# Mutating a nanobody against an archaeal DUF4145 protein

The starting design was a nanobody that sat with its second binding loop, CDR2, against helices of an archaeal DUF4145 domain-containing protein. All structures and binding effects here were computed rather than measured, and may be mistaken.

Target: MMHQVLVDIQQALKEIQALPKGNIADFKRQKQEGARLKLKGAIQQLLEEAKNTDAYPLAQKLSVAKPEEMRLYLEKLANIAVDEEKNTNVRMPKLPSDVKDDITADLNEIQNCMKAGCYRSAVILCGRIMETALHRKYYDATGQDLLEKAPGTGLGNLIAKLSEKGVKLDPGLPNQIHLINQVRVFSVHTKKEPFSPSKNQAEAIVLYTIDILEKLFK

Starting nanobody, numbered sequentially: QVQLQESGGGLVQAGGSLRLSCAKSGRTSRIRVTGWFRQAPGKEREFVAAIMLNLGITNYADSVKGRFTILRDKGMNTAYLQMNSLEPEDTAVYYCAAGRFTLDSPENADFWGQGTQVTVSS

Structure prediction before any mutation:
């Protein structure tokens, strides 16, 4: 991981710059040469891990920097690594405790899918989140667990069943849920040619999913 | 209702770095995406970067990929644009934008900041 590689670089740099007391022999030269090899190897690993990331230009600058300049680049790279970790944390909407773990797991998986370019999988998971959320909303309204009473009820039927029980969804919410369901169905059931949503299409569906969760479980 | 306040702009030499900040205040609960656009003299406002606040998913204009990083803070009230390896062509007024939709074009933004000048000298 890039964070550990940065730590390794910092440690190797410290070893190069340390002044051992009372050491005048070739042992000091060999120890410094070992630390320089560790530094070179860690920088090469940093370049490989940073390739195709936003950190790569700074990693390249570090790789050719003089030792006295490296600390500045290391500080900037460490800030990017910490900030990237902050971006990877999913920020959860308020969820009922009994579905929170399942929906959290699905949202974390969606995040991983979006980062890896697996947009079809992200959209399918959005559909699963909607089924979980609507079943839970139906249980709130009726006391009945539709997964036990009517397994295989799809998103379209869930919306209809909620309406039959007088559950009012915010205006526009049923249309957003139907859009998610249509994209999921095309992603799973198309025989002739697989539907592969673009990044932008998947992002739109993810945004709808989060908005619906927040509106359902205020 | 929603106010966006940019900071961190200024003058920098080519190859240098700046970090822009965008603080959001007011009724921000409906904001799902925060991003940055820029406008150079005589040009139209163009997309730079955007981040989905809940999932941290980012998008970048091709011209800034690998050099700029958009980030959010823990509370999602502040977004940052870390700009590295700056070039004279990056000189522009940078605008923070926020909205409910993907910010790939200016018409999708619901709210705008006042802008902050970034000048990159040779």
């Amino acid at each position: 991981m890039m964070h550990q590689v940065l730590v390794d670089i910092q440690q190797a740099l410290k070893e190069i710059q340390a002044l051992p007391k009372g050491n005048i022999a070739d042992f000091k030269r060999q120890k410094q040469e070992g630390a320089r090899l560790k530094l070179k190897g860690a920088i090469q690993q940093l370049l490989e891990e940073a390739k195709n990331t936003d950190a790569y230009p700074l990693a390249q600058k570090l790789s050719v920097a003089k030792p006295e300049e490296m600390r500045l680049y290391l500080e900037k790279l460490a800030n990017i690594a910490v900030d990237e970790e902050k971006n990877t944390n999913v920020r959860m909407p308020k969820l009922p405790s009994d579905v929170k773990d399942d929906i959290t797991a699905d949202l974390n998986e969606i995040q991983n899918c979006m980062k890896a370019g697996c947009y079809r999988s992200a959209v399918i998971l959005c559909g699963r989140i909607m089924e979980t959320a609507l079943h839970r909303k139906y249980y709130d309204a009726t006391g009945q667990d539709l997964l036990e009473k009517a397994p295989g009820t799809g998103l379209g039927n869930l919306i209809a069943k909620l309406s039959e029980k007088g559950v009012k969804l915010d205006p526009g919410l049923p249309n957003q849920i139907h859009l998610i369901n249509q994209v999921r169905v095309f992603s799973v059931h198309t025989k002739k040619e697989p539907f592969s949503p673009s990044k932008n299409q998947a992002e739109a569906i993810v945004l709808y999913t989060i908005d619906i969760l927040e509106k359902l479980f205020k | 209702q929603v106010q966006l306040q940019e900071s961190g702009g200024g003058l920098v030499q080519a190859g240098g770095s700046l970090r822009l900040s965008c603080a959001k205040s007011g009724r921000t609960s409906r904001i799902r995406v925060t991003g940055w656009f820029r406008q150079a003299p005589g040009k139209e406002r163009e997309f730079v970067a955007a981040i989905m606040l809940n999932l941290g998913i980012t998008n970048y204009a091709d011209s800034v990929k690998g050099r700029f990083t958009i980030l959010r803070d823990k509370g999602m009230n502040t977004a940052y644009l870390q700009m590295n390896s700056l070039e004279p062509e990056d000189t522009a007024v940078y605008y923070c934008a926020a909205g409910r939709f993907t910010l790939d074009s200016p018409e999708n933004a619901d709210f705008w900041g006042q802008g902050t000048q970034v000048t990159v000298s040779s």

The binder's Val33, Met52, Leu55 and Ile57 covered a largely hydrophobic patch that included the target's Met114, Val206, Leu207 and Ile210. Nearby, binder Arg32 formed salt bridges with target Asp211 and Glu214, while binder Asn54 and several framework residues hydrogen-bonded along the target's Asn87 to Arg91 stretch.

## V33L and M52P

For the V33L and M52P mutant, predicted binding deteriorated sharply. Binder Val33 had rested on target Leu207, and Met52 on target Glu203, Val206 and Leu207. The mutant could not be placed reliably. Proline may have distorted CDR2, or the larger leucine may have crowded the patch.

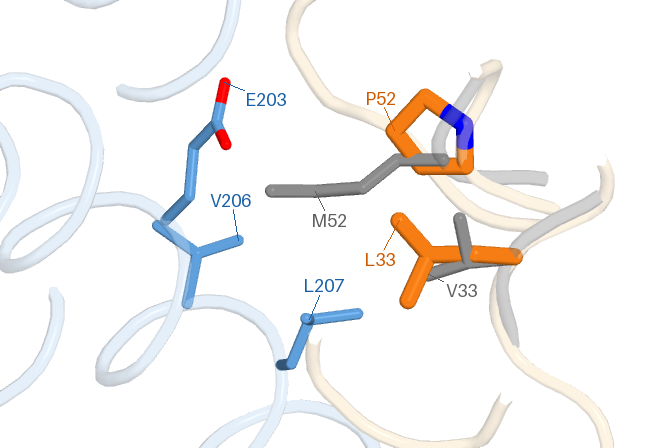
V33L and M52P overlaid on the earlier pose near Glu203, Val206 and Leu207, with old side chains gray, new ones orange and target residues blue. In every panel, a dashed line is a polar contact in that particular model; a bond that most other predictions lack is treated as absent in the text.

## V33W and L55T

As a result of V33W and L55T, predicted affinity was lost. Binder Leu55 had nestled against target Ile110, Gln111 and Ile210, and the mutant had no dependable pose. Threonine offers less hydrophobic surface, and tryptophan may have been too bulky beside target Leu207.

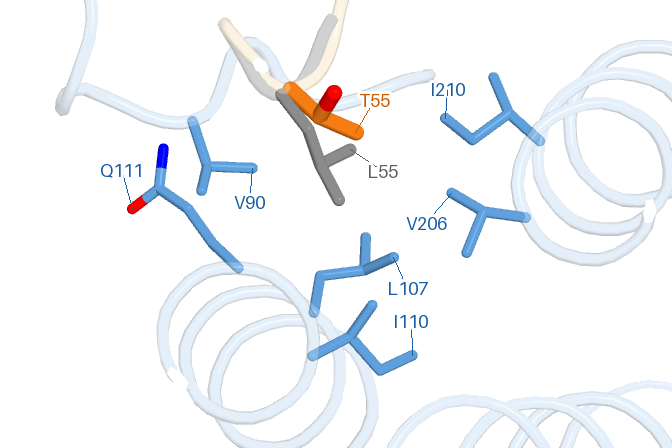
L55T overlaid on the earlier pose, near target Ile110, Gln111 and Ile210.

## I57V and D104Y

I57V and D104Y rendered the binder about equally potent in the predictions. Binder Val57 kept isoleucine's contact with target Met114. Binder Asp104 had only grazed target Asn200, whereas tyrosine hydrogen-bonded to it and to Glu203. The extra bonds brought no evident net benefit, and the starting design remained the incumbent.

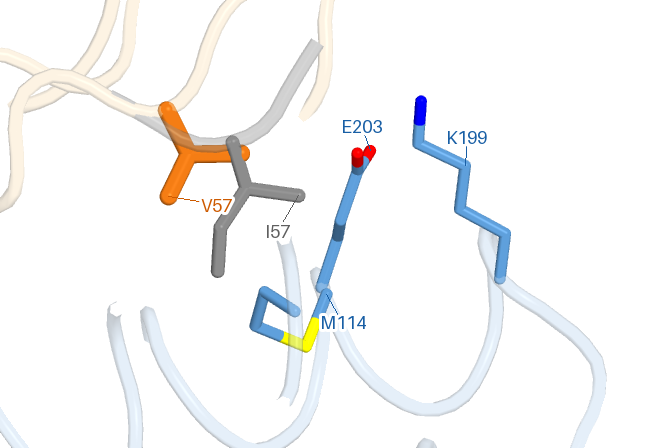
I57V with target Met114, Lys199 and Glu203.

## R30G and D104G

With R30G and D104G, modelled binding improved. Binder Arg30 had sat near target Lys215, another positive charge, while binder Asp104 had hardly engaged the target. Neither glycine made a lasting contact, so the gain may have come from relieving repulsion or freeing the loops. Both mutations were carried forward.

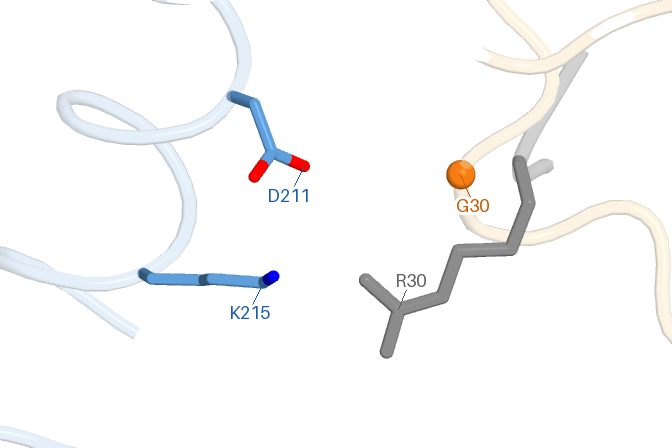
R30G with target Asp211 and Lys215.

## M52I and G56R

M52I and G56R cost the new incumbent some predicted affinity. Binder Ile52 still touched target Glu203 and Leu207 but, unlike the longer methionine, missed Val206. Binder Gly56 had skimmed target Asn87, and arginine merely brushed Thr88 and Gln111. Some framework contacts with target Asn87 also disappeared.

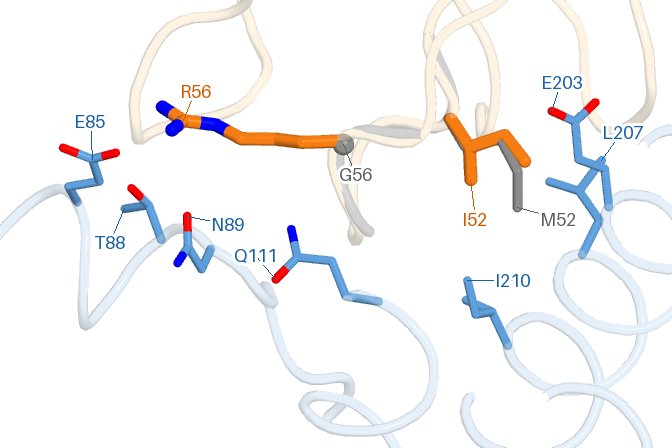
M52I and G56R near target Thr88, Glu203 and Leu207, with the old binder overlaid on the new pose.

## R32H and I57L

R32H and I57L rendered the binder far more potent in the predictions. Binder His32 traded arginine's salt bridges for a hydrogen bond to target Asp211, packing against that residue and Ile210. Binder Leu57 kept target Met114 and added Lys115.

The backbone of binder Gly30 also gained a hydrogen bond to target Glu214, while binder Thr58 lost one to target Lys199. The compact histidine may have let CDR1 settle closer, though either mutation could have driven the gain. This mutant became the incumbent.

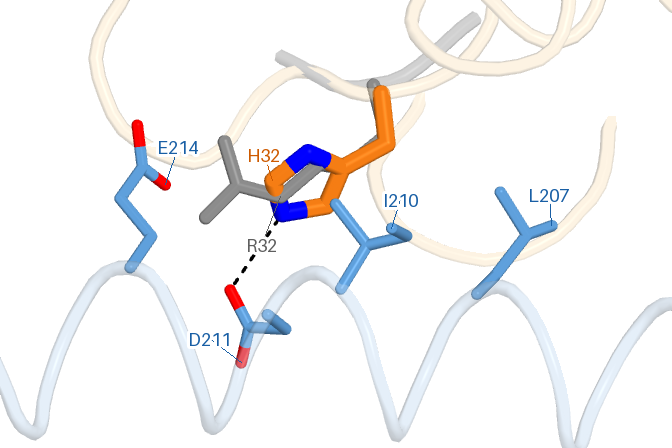
R32H with target Leu207, Ile210, Asp211 and Glu214.

## M52I and G56R on the updated incumbent

When M52I and G56R were added to this incumbent, computed binding deteriorated. Binder Ile52 again missed target Val206. Binder Arg56 now hydrogen-bonded to the backbone of target Asn87 but lay near the positive Lys115. The pose shifted, and binder Leu57 lost its contact with that lysine.

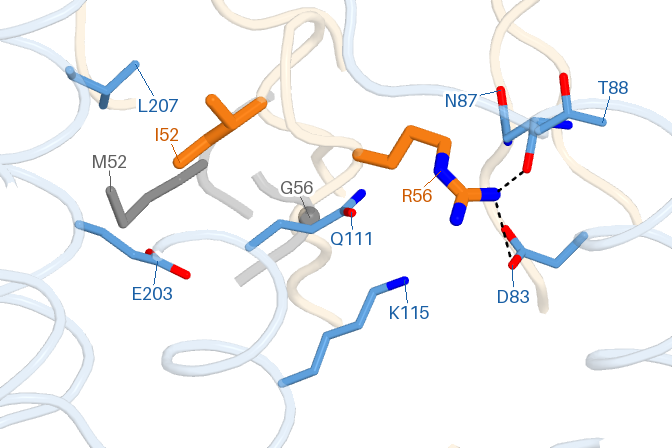
M52I and G56R with target Asn87, Lys115, Glu203 and Leu207.

## I51W and L55R

As a result of I51W and L55R, much predicted affinity was lost. In the incumbent, Leu55 lay against target Val90, Leu107 and Val206, while Ile51 scarcely reached target Asn87. No convincing pose emerged, plausibly because a charge was unwelcome among those hydrophobic residues or tryptophan disturbed the loop's base.

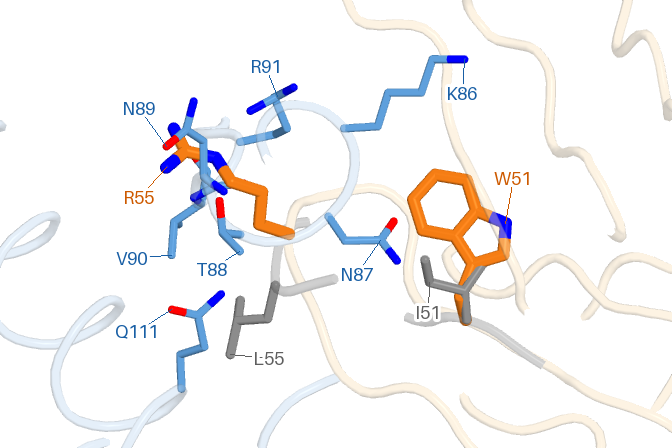
I51W and L55R overlaid on the earlier pose, near target Asn87, Val90 and Gln111.

## S29D and H32R

S29D and H32R made the modelled binder less potent. Binder Ser29 had grazed target Glu214, and aspartate found no stable partner. Restoring binder Arg32 recovered the salt bridges to target Asp211 and Glu214, but packing on Ile210 and the bond from binder Gly30 vanished. Close fit may have mattered more here than charge pairing.

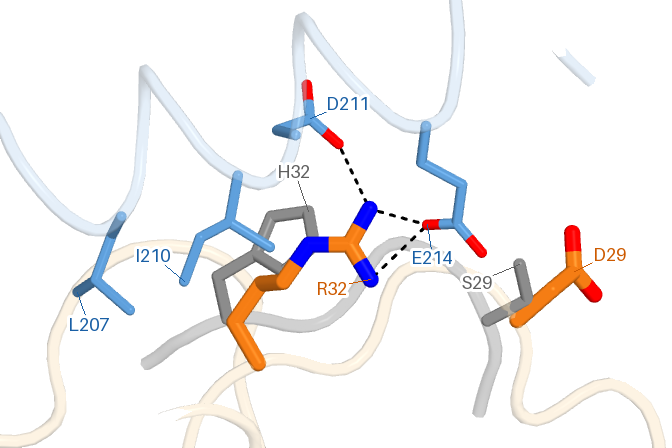
S29D and H32R with target Ile210, Asp211 and Glu214.

## G30R and R100P

For the G30R and R100P mutant, predicted binding fell steeply. Binder position 30 lost its backbone bond to target Glu214, and proline removed binder Arg100's salt bridge to target Asp211. Neither replacement held a steady contact, and the pose shifted.

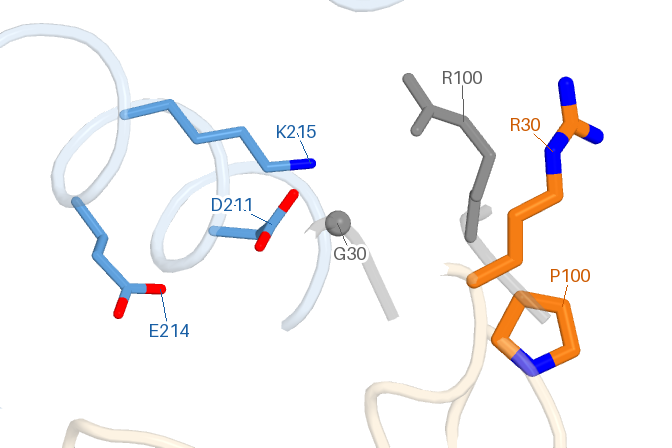
G30R and R100P with target Asp211, Glu214 and Lys215.

## H32Y and R100M

H32Y and R100M brought a large loss of computed affinity. Both original side chains had made polar bonds to target Asp211. In a different pose, binder Tyr32 lay on target Leu207 and Ile210, and binder Met100 on target Gln111 and Met114. Giving up both links to the aspartate may have unseated the binder.

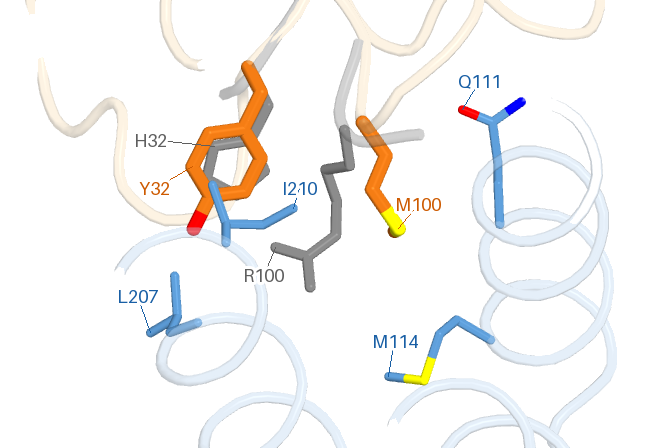
H32Y and R100M near target Gln111, Met114, Leu207 and Ile210, with the old binder overlaid on the new pose.

## G30R and N54L

G30R and N54L rendered the binder much less potent in the predictions. Binder Leu54 kept the backbone pairing with target Arg91 and gained packing on Met92 and Pro93, but lacked asparagine's side-chain hydrogen bond. Binder Arg30 again forfeited glycine's bond to target Glu214.

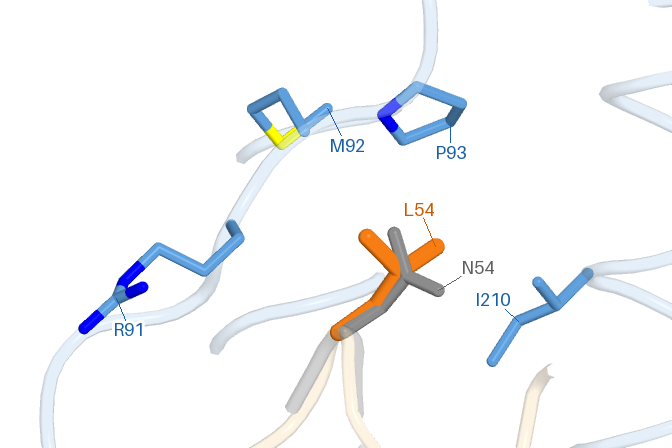
N54L near target Arg91, Met92 and Pro93, with the old binder overlaid on the new pose.

## I51D and M52V

With I51D and M52V, expected binding deteriorated badly. The mutant's placement was too uncertain to read contacts from. Valine may have been too short to span target Glu203, Val206 and Leu207 as methionine had, while binder Asp51 put a charge at a position that usually faces the nanobody's core.

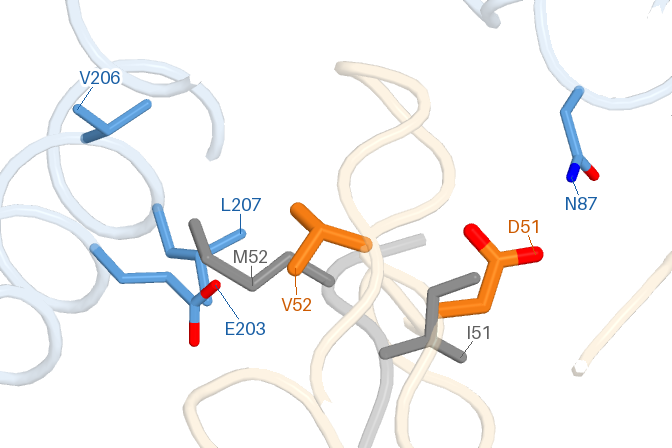
I51D and M52V with target Asn87, Glu203, Val206 and Leu207.

## N54L and G56R

As a result of N54L and G56R, little predicted affinity was gained or lost. Binder Leu54 exchanged hydrogen bonds to target Arg91 for packing on Val90 and Met92, and binder Arg56 found a salt bridge with target Glu85. The pose shifted, with gains and losses elsewhere that apparently balanced. The incumbent stayed.

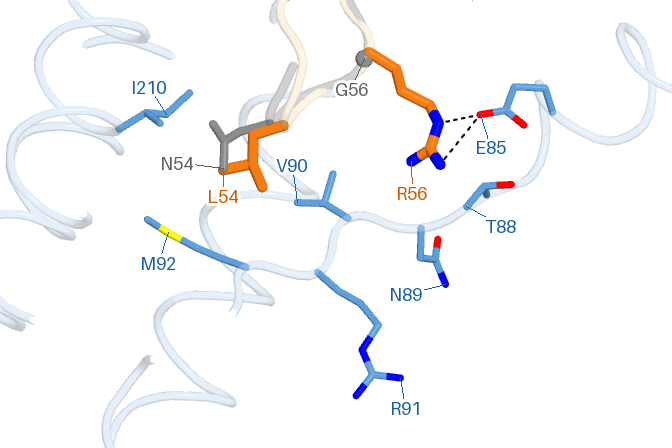
N54L and G56R near target Glu85, Val90 and Met92, with the old binder overlaid on the new pose.

## N54L and R100P

N54L and R100P left modelled potency about the same, and neither was kept. Binder Leu54 lost the bonds to target Arg91 but lay against Met92, Pro93 and Ile210, while binder Pro100 gave up the salt bridge to target Asp211. Each mutation had fared very poorly alongside G30R, which suggested that G30R was the main liability in those pairs.

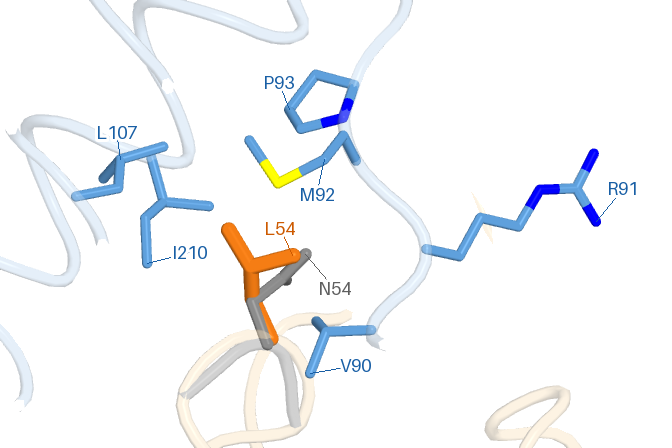
N54L near target Met92, Pro93 and Ile210, with the old binder overlaid on the new pose.

## S29Y and H32I

For the S29Y and H32I mutant, predicted binding weakened greatly. The binder adopted a different pose in which neither new residue consistently touched the target. Isoleucine could not replace histidine's hydrogen bond to target Asp211, though the bulky tyrosine may also have disturbed CDR1.

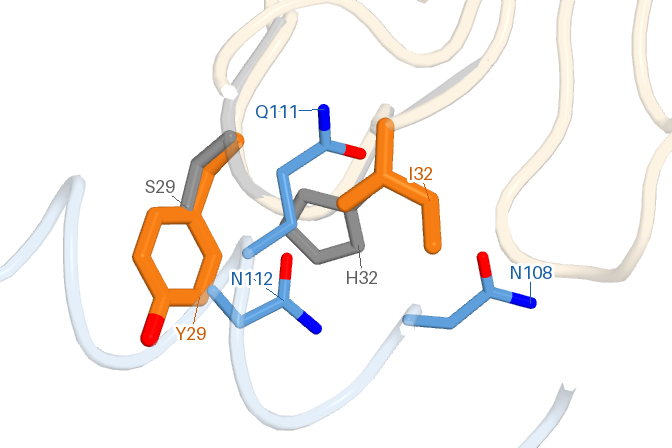
S29Y and H32I with target Asn108, Gln111 and Asn112, and the old binder overlaid on the new pose.

## What this target wants from a binder

The best design carried R30G, R32H, I57L and D104G. It was predicted to bind far better than the start, with moderate confidence in its interface.

Final nanobody: QVQLQESGGGLVQAGGSLRLSCAKSGRTSGIHVTGWFRQAPGKEREFVAAIMLNLGLTNYADSVKGRFTILRDKGMNTAYLQMNSLEPEDTAVYYCAAGRFTLGSPENADFWGQGTQVTVSS

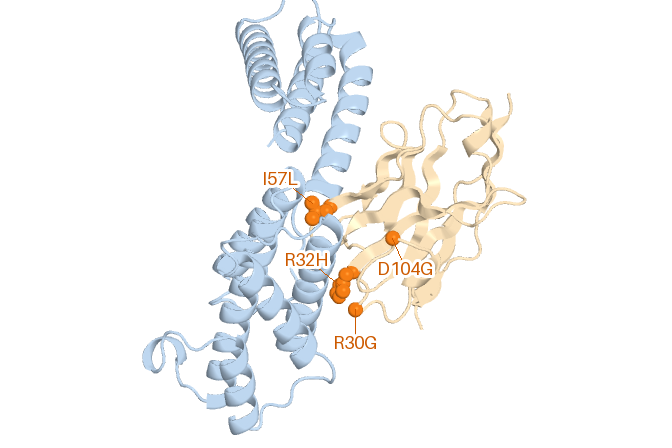
The final complex, with the target pale blue, the binder pale orange and side chains that differ from the start as orange spheres.

The predictions favored a hydrophobic center: binder Val33 and Met52 on target Leu207, binder Leu55 against target Val90, Leu107 and Val206, and binder Leu57 on target Met114 and Lys115. Beside it, the binder's framework and Asn54 hydrogen-bonded along target Lys86 to Arg91. In CDR1, they favored glycine at 30, bonding through its backbone to target Glu214, and a compact, polar histidine at 32, bonding to target Asp211.

Binder positions 54 and 100 tolerated change in some pairings, and 104 needed no target contact. Because mutations always came in pairs, individual effects remained inferences. Still, the predictions argued against arginine at binder position 30, replacing His32 or Met52, enlarging Val33, putting bulk or charge at 51, and placing a polar or charged side chain at 55.